# Fitting a nanobody to a blue-light sensor

The surface this nanobody covers is formed mainly by helices, beside a hydrophobic recess with strand residues at its base and a loop along its edge. It belongs to an Aquimarina protein of the BLUF family (sensors of blue light using FAD).

Target sequence: MFLTICYISNASEKLTDQDIETLLLDAKVFNNQNNISGILIYSDFTFFQVIEGEYNIIKSLFERIEQDYRHYNILKILEIKSEKKEYHKYNTNFITHNKKKANQELLKVIENNQHIFSQKLHNFIVYQSKSLMSIY

Starting nanobody: QVQLVESGGGLVQAGGSLRLSCAASGIISSIDLMGWYRQAPGKERELVAGIDLGGGNTYYADSVKGRFTISRDNAKNTVYLQMNSLKPEDTAVYYCAAIKLGIAPTYYWGQGTQVTVSS

Here is the predicted structure of the unmutated complex.
Amino acid sequence: MFLTICYISNASEKLTDQDIETLLLDAKVFNNQNNISGILIYSDFTFFQVIEGEYNIIKSLFERIEQDYRHYNILKILEIKSEKKEYHKYNTNFITHNKKKANQELLKVIENNQHIFSQKLHNFIVYQSKSLMSIY
Amino acid sequence: QVQLVESGGGLVQAGGSLRLSCAASGIISSIDLMGWYRQAPGKERELVAGIDLGGGNTYYADSVKGRFTISRDNAKNTVYLQMNSLKPEDTAVYYCAAIKLGIAPTYYWGQGTQVTVSS
């Protein structure tokens, strides 16, 4: 039994760009070594993450994510059980600088990964991401 | 803040045994995993053995399976690595690590203890 959780959050303003780069690298290495699939995207003080793996592992990991002081205002967008794992690798992207370009790149990354998730899940994630970022 | 103190390293002949200890202190209630890593000269640091502090599940690198055993003593906040049938290839600095999970892992490292296995 696999679990997929998608959330968005606000990154702590105390994190430097170097802190973010280190955080992304550490997440990529650890999650790939532990059969946790998904994507973690940082853009303009915002984290967007999808995690997928064995049910109990993902459930416990999300509890730790909720307790992590490096972010706040954690909003769980989706939680789906499945018998089939959709993601096979864990990837990261660091998108910064121009807010308009950062939003466009984030949406492009989400849309380019729709083959990893079901069409309904990808459409939901894309819709939520566009709604959250349209205020720019 | 977490502090880790390794002990038990040394020089030993091939086929011999050593037991490494790692005592954890400080704010340890949020630590999810502990383990042993090693780094030989000219090589990258590699995970040797790990233990999940919640469920007690263990992990071993293929190169040490059947020879090394990781264990813990929760009362003393101490993790052990029993190393048997040592080979010259096991020569490295051994590091204890504690890992706090979150958005990404946070690693806490000991200073390391030298293990040297002679022919």

All structures and binding changes here are computed predictions, not laboratory measurements. Residues are numbered sequentially along each chain, without an antibody numbering scheme.

At the start, the binder's CDR3 loop makes most of the contacts. Its Ile103 occupies the recess by target Leu40, Phe47 and His71, and its Leu101 lies against target Phe30 and Arg64. From CDR1, binder Leu33 meets the same phenylalanine, and Asp32 forms a salt bridge with the same arginine. Every mutation is made in the binder, and each variant is compared with its parent, the best design so far.

## 1. Positions 102 and 105

Problem: Does mutating glycine 102 to alanine and proline 105 to lysine do anything to binding?

Solution: Yes, it greatly weakens predicted binding. In the parent's CDR3, Gly102 grazes target Leu61, Arg64, Ile65 and Asp68, while Pro105 rests on target Asp26 and Phe30. The variant cannot be placed reliably. An added methyl may crowd the interface, or losing proline may loosen the loop.

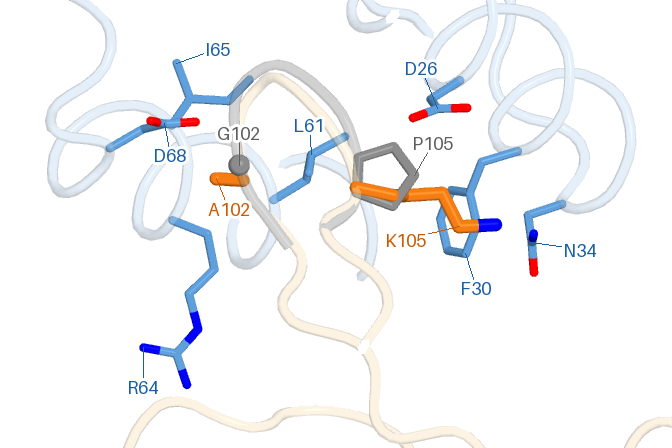
Glycine 102 to alanine and proline 105 to lysine on the parent's pose, with old side chains gray, new ones orange and target residues, including Phe30 and Arg64, blue. Throughout, dashed lines are the polar contacts of just the one model drawn; the text follows the consensus of the predictions, so the two can differ.

## 2. Positions 52 and 103

Problem: Determine whether binding rises after mutating aspartate 52 to asparagine and isoleucine 103 to leucine.

Solution: No, it is predicted to fall. Neither residue at CDR2 position 52 holds a lasting contact. Leu103 keeps the backbone hydrogen bond to target Asp68 but trades packing against target Arg70 for Leu23. The recess may prefer isoleucine's branching, though such similar contacts explain little.

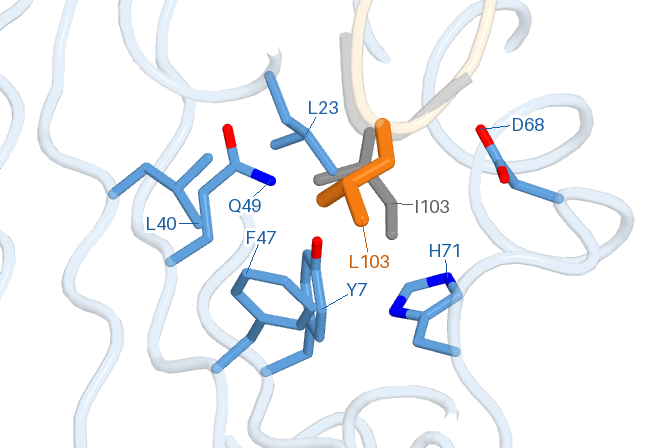
Isoleucine 103 to leucine, with target Leu23, Leu40, Phe47 and Asp68.

## 3. Positions 104 and 106

Problem: Will mutating alanine 104 to leucine and threonine 106 to isoleucine let the binder engage the target more strongly?

Solution: No, far less strongly in the prediction, which finds no dependable pose. In CDR3, Ala104 sits against target Leu23 and Ala27, with a backbone hydrogen bond to target Arg70, which binder Thr106 only brushes. Leucine may be too large for alanine's place.

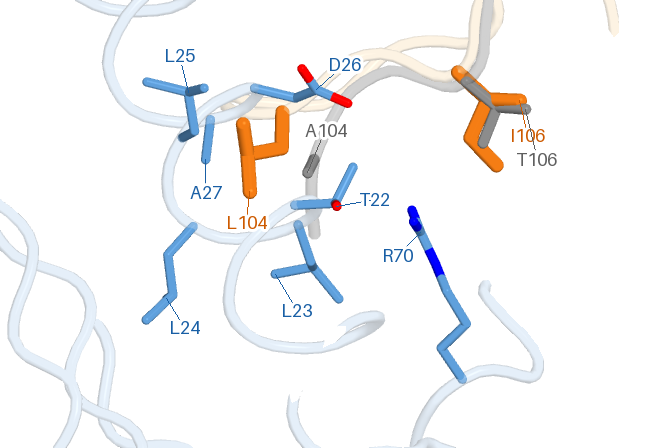
Alanine 104 to leucine and threonine 106 to isoleucine on the parent's pose, near target Leu23, Ala27 and Arg70.

## 4. Positions 33 and 99

Problem: Is mutating leucine 33 to methionine and isoleucine 99 to threonine likely to harm binding?

Solution: No, it is predicted to help, and this variant becomes the parent. Met33 stays against target Phe30, and Thr99 in CDR3 joins it, where isoleucine had no stable contact. Binder Tyr37 and Asp52 gain hydrogen bonds to target Asn34 and Ser60, respectively, while binder Ile103 and Pro105 lose their packing against target Arg70 and Asp26. Flexible methionine and smaller threonine may together let the binder settle around the aromatic ring.

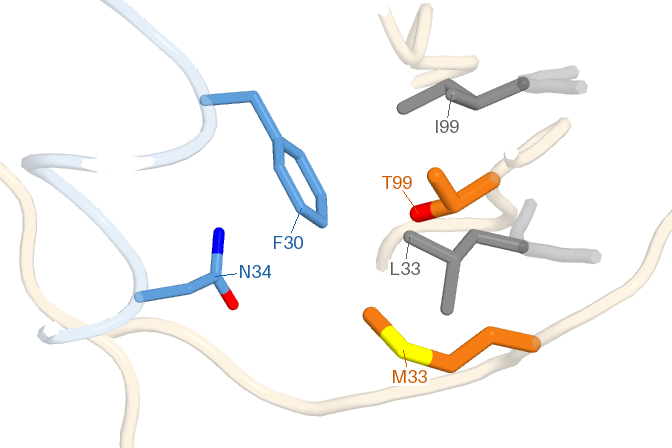
Leucine 33 to methionine and isoleucine 99 to threonine, beside target Phe30 and Asn34.

## 5. Positions 101 and 104

Problem: Suppose we mutate leucine 101 to glutamine and alanine 104 to phenylalanine. Would this be a poorer binder?

Solution: Yes, a much poorer one is predicted, with no trustworthy pose. The parent's Leu101 nestles among target Phe30, Ser60, Leu61 and Arg64. Polar glutamine may suit that packing badly, and phenylalanine may overfill the space at 104.

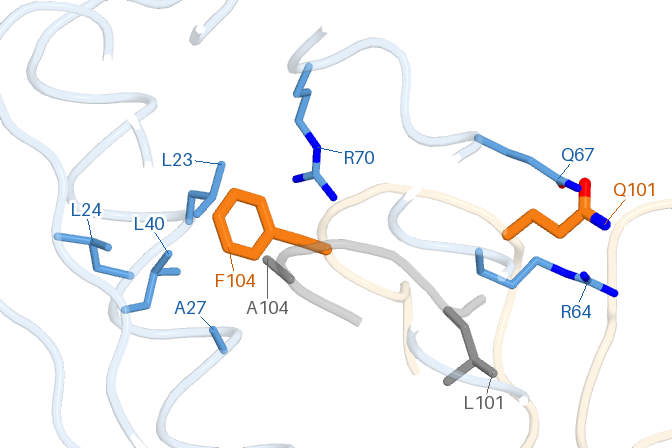
Leucine 101 to glutamine and alanine 104 to phenylalanine on the parent's pose, near target Leu23, Ala27 and Arg64.

## 6. Positions 101 and 103

Problem: Does mutating leucine 101 to isoleucine and isoleucine 103 to phenylalanine affect binding at all?

Solution: Yes, modelled binding weakens sharply, and the pose becomes uncertain. The parent's Ile103 fits among target Leu23, Phe47, Asp68 and His71. Both replacements are hydrophobic, which suggests that shape matters at one or both sites.

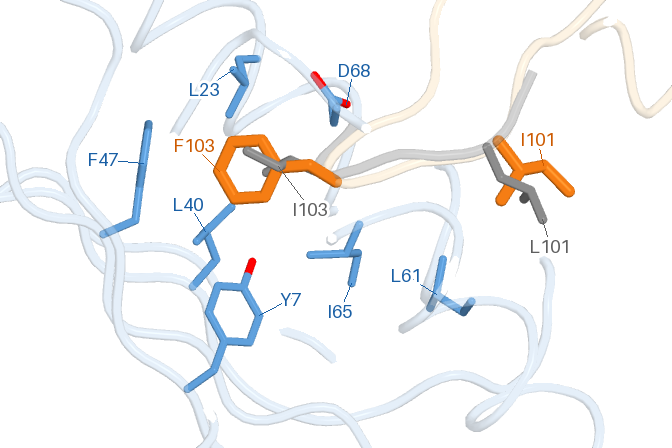
Leucine 101 to isoleucine and isoleucine 103 to phenylalanine, with target Leu40, Phe47 and Leu61.

## 7. Positions 101 and 104

Problem: Determine whether binding rises after mutating leucine 101 to valine and alanine 104 to histidine.

Solution: No, computed binding falls steeply, leaving no reliable contacts to inspect. Valine may fall short of target Phe30 and Leu61, while histidine again brings bulk beside target Leu23. Either could be responsible.

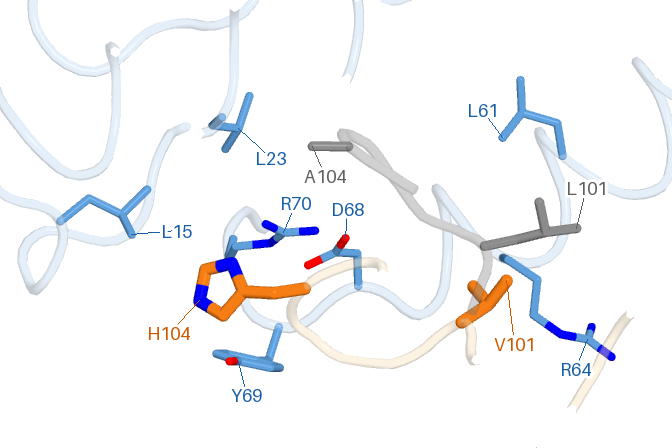
Leucine 101 to valine and alanine 104 to histidine on the parent's pose, near target Leu23, Leu61 and Arg70.

## 8. Positions 103 and 107

Problem: Will mutating isoleucine 103 to phenylalanine and tyrosine 107 to phenylalanine let the binder engage more strongly?

Solution: No, far less strongly by prediction, and without a settled pose. In CDR3, Tyr107 leans on target Phe30 and hydrogen-bonds to target Gln33 and Asn34. Losing its hydroxyl could contribute, but Phe103 recurs from variant 6, suggesting a ring too bulky for the recess.

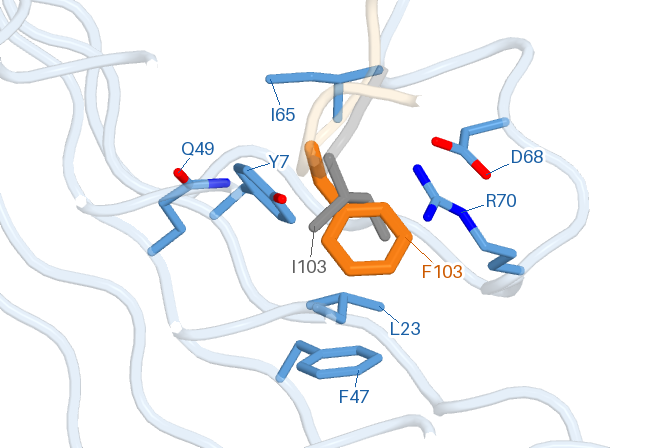
Isoleucine 103 to phenylalanine, with target Tyr7, Leu23 and Phe47.

## 9. Positions 103 and 106

Problem: Is mutating isoleucine 103 to arginine and threonine 106 to serine likely to be harmful?

Solution: Yes, it is predicted to be very harmful, and no convincing pose emerges. Thr106 only skims target Asp26 in the parent. The likelier cause is arginine, which would bring a long, charged side chain into a largely hydrophobic recess.

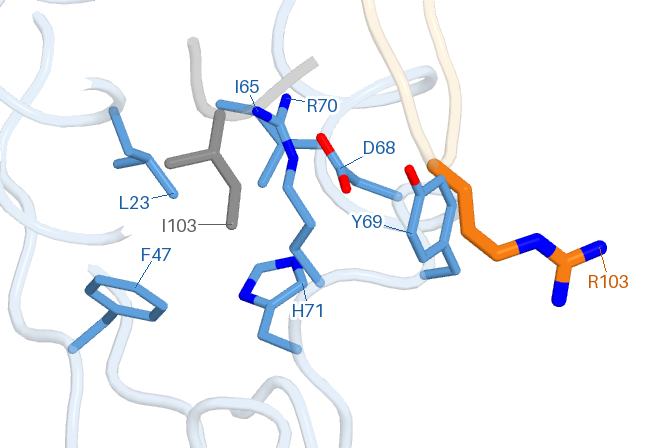
Isoleucine 103 to arginine on the parent's pose, near target Leu23, Phe47 and Asp68.

## 10. Positions 58 and 102

Problem: Suppose we mutate threonine 58 to aspartate and glycine 102 to alanine. Would the binder become poorer?

Solution: Yes, it is expected to be far poorer, and its placement is unresolved. Thr58 in CDR2 has no persistent contact in the parent. Ala102 recurs from variant 1, so glycine may be needed to let the loop pass target Arg64 and Ile65.

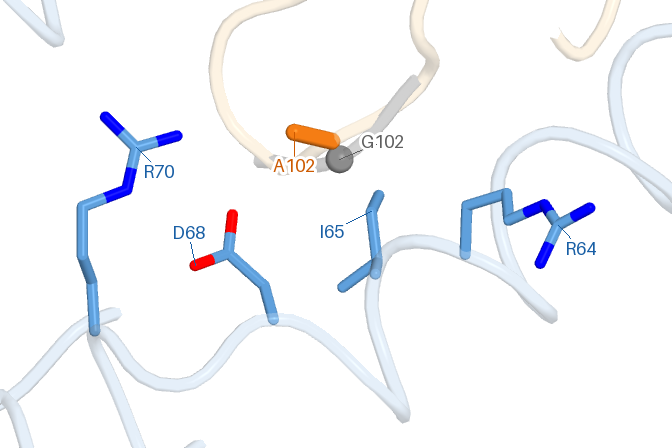
Glycine 102 to alanine, with target Arg64, Ile65 and Asp68.

## 11. Positions 104 and 107

Problem: Does mutating alanine 104 to serine and tyrosine 107 to leucine do anything to binding?

Solution: Yes, it weakens predicted binding. Ser104 still meets target Leu23, Ala27 and Arg70 and adds Asp26. Leu107 stays on target Phe30 but loses tyrosine's hydrogen bonds, while binder Asp52 gains a salt bridge to target Arg64. The cost may lie in those lost bonds or in burying serine's hydroxyl.

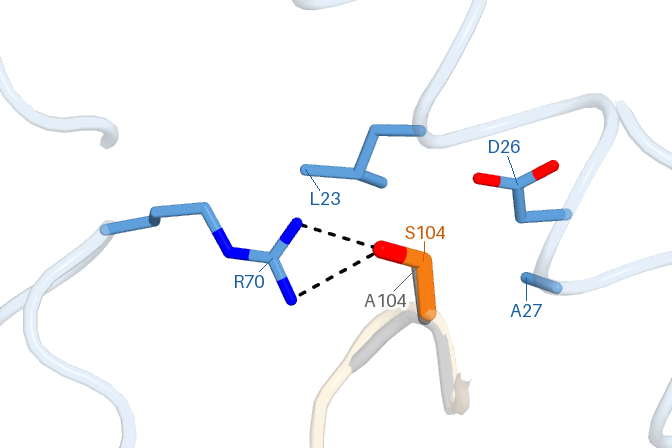
Alanine 104 to serine, with target Leu23, Asp26, Ala27 and Arg70.

## 12. Positions 32 and 102

Problem: Determine whether binding rises after mutating aspartate 32 to proline and glycine 102 to serine.

Solution: No, modelled binding drops a long way, with no credible pose. Proline cannot keep Asp32's salt bridge to target Arg64, and serine again adds a side chain at 102. Both are plausible causes.

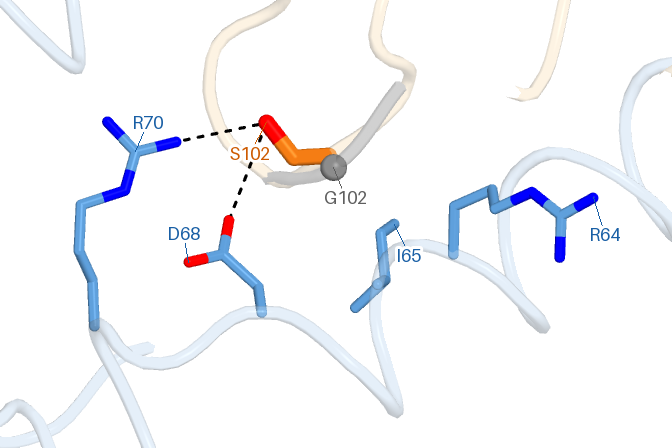
Glycine 102 to serine, with target Arg64, Ile65 and Asp68.

## 13. Positions 57 and 107

Problem: Will mutating asparagine 57 to aspartate and tyrosine 107 to isoleucine let the binder engage more strongly?

Solution: Yes, more strongly in the prediction, and both mutations carry forward. In CDR2, Asp57 stays against target Asn56 and adds a salt bridge to target Lys59. Ile107 keeps target Phe30 without tyrosine's hydrogen bonds, so those appear dispensable here.

Elsewhere, binder Tyr37 and Trp109 gain packing against target Gln33, binder Asp52 pairs with target Arg64, and binder Ala104 loses target Ala27. Better charge pairing may help, but neither mutation is tested alone.

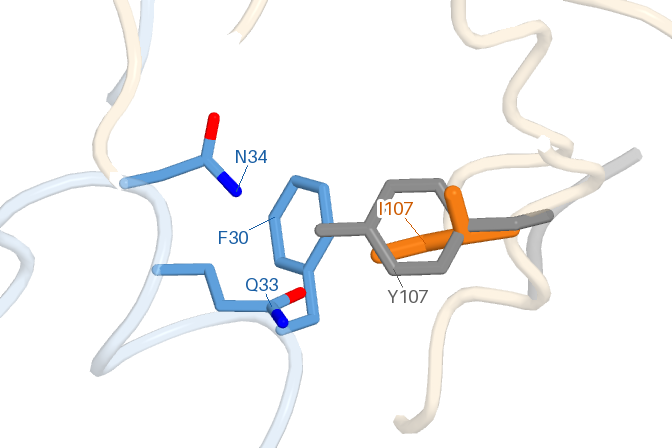
Tyrosine 107 to isoleucine, with target Phe30, Gln33 and Asn34.

## 14. Positions 99 and 105

Problem: Is mutating threonine 99 to glutamine and proline 105 to glutamate likely to harm binding?

Solution: Yes, severe harm is predicted, and the pose is unreliable. Both parent residues rest on target Phe30. Longer polar side chains may cover its ring poorly, and glutamate may also be repelled by target Asp26.

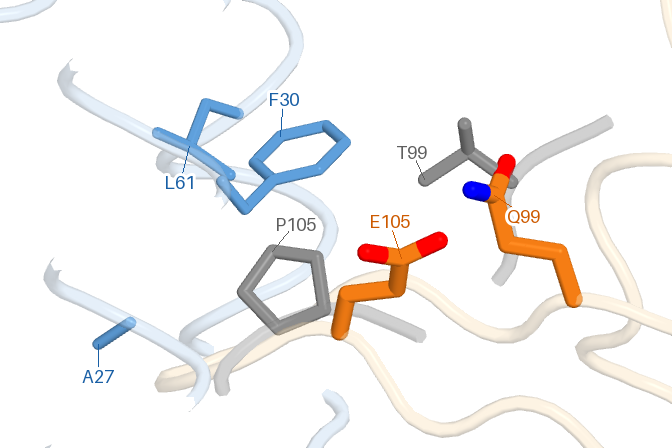
Threonine 99 to glutamine and proline 105 to glutamate, with target Ala27, Phe30 and Leu61.

## 15. Positions 30 and 55

Problem: Suppose we mutate serine 30 to isoleucine and glycine 55 to serine. Would this be a poorer binder?

Solution: No, a better one is predicted, and it becomes the parent. Neither position, in CDR1 and CDR2 respectively, touches the target consistently before or after. The contacts do not explain the gain, though loop shape might.

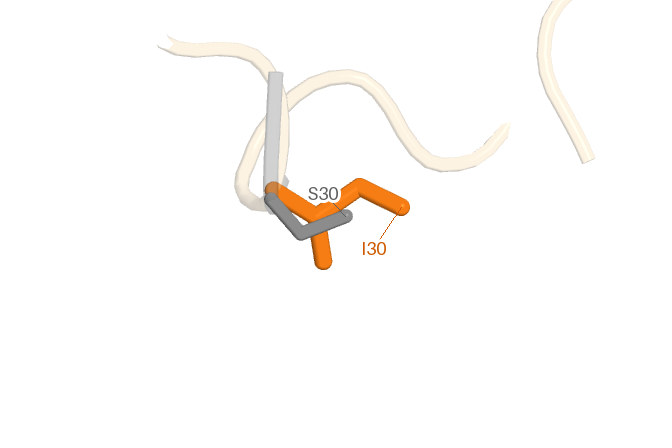
Serine 30 to isoleucine, with no target residue close enough to draw.

## 16. Positions 59 and 99

Problem: Does mutating tyrosine 59 to tryptophan and threonine 99 to serine affect binding at all?

Solution: Not really, the prediction is about neutral, and the parent stays. In CDR2, Trp59 covers target Glu54, Asn56 and Ile57 as tyrosine does. Ser99, lacking threonine's methyl, only grazes target Phe30. Both mutations may be tolerated, or their effects may cancel.

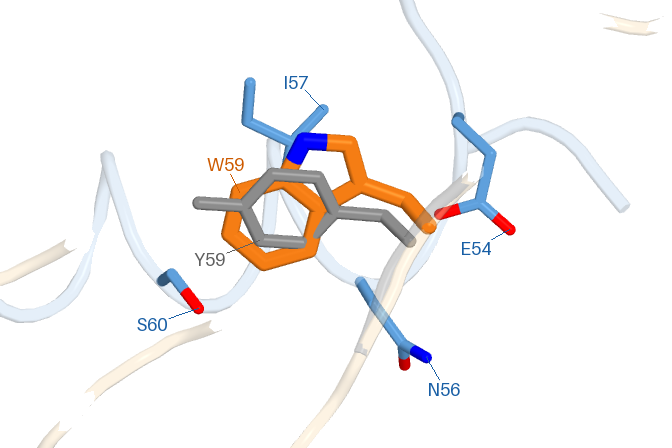
Tyrosine 59 to tryptophan, with target Glu54, Asn56 and Ile57.

## 17. Positions 54 and 103

Problem: Determine whether binding rises after mutating glycine 54 to aspartate and isoleucine 103 to valine.

Solution: No, predicted binding falls. Asp54 in CDR2 turns a faint contact with target Arg64 into a salt bridge. Val103 keeps the backbone hydrogen bond but no longer reaches target Leu40 and Phe47. An underfilled recess probably outweighs any benefit from the new charge pair.

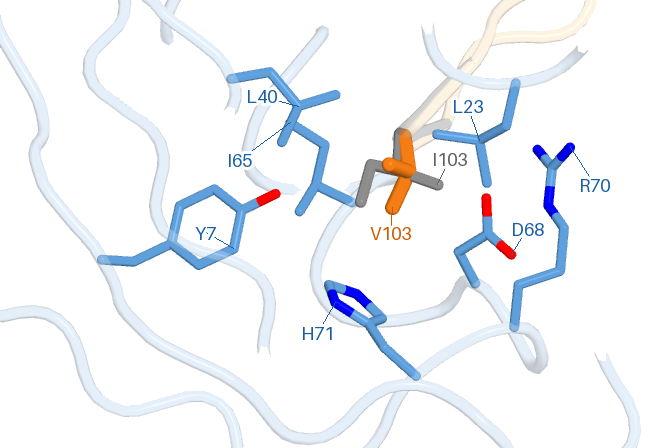
Isoleucine 103 to valine, with target Leu23, Leu40, Asp68 and His71.

## What this target wants

The best design is variant 15, predicted to bind far better than the start. It carries serine 30 to isoleucine, leucine 33 to methionine, glycine 55 to serine, asparagine 57 to aspartate, isoleucine 99 to threonine and tyrosine 107 to isoleucine.

Final nanobody: QVQLVESGGGLVQAGGSLRLSCAASGIISIIDMMGWYRQAPGKERELVAGIDLGSGDTYYADSVKGRFTISRDNAKNTVYLQMNSLKPEDTAVYYCAATKLGIAPTIYWGQGTQVTVSS

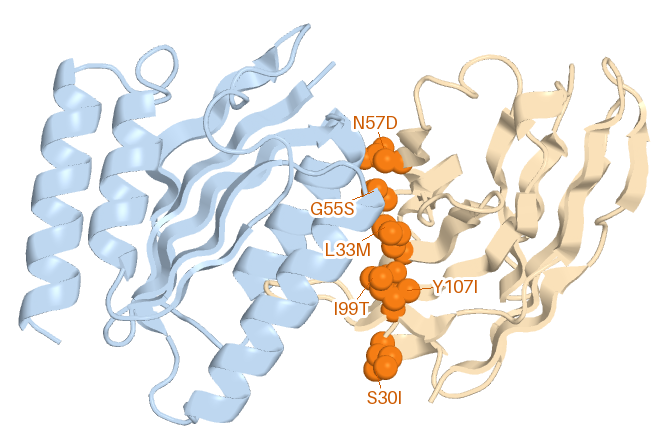
The final complex, with the target pale blue, the binder pale orange and side chains that differ from the start as orange spheres.

Because the mutations come in pairs, preferences at single positions are inferences. The predictions favor preserving the binder's CDR3 tip: leucine at 101, glycine at 102, isoleucine filling the recess at 103, small alanine at 104 and proline at 105. Around target Phe30, they favor binder Met33 with a compact residue at 99, and accept isoleucine at 107.

Beyond that core, the favored design pairs binder Asp32 and Asp52 with target Arg64, and binder Asp57 with target Lys59, and lays an aromatic residue at 59 against target Ile57. The predictions argue against any side chain at 102, bulk at 104, charge at 103 or 105, and even conservative hydrophobic swaps at 101 or 103.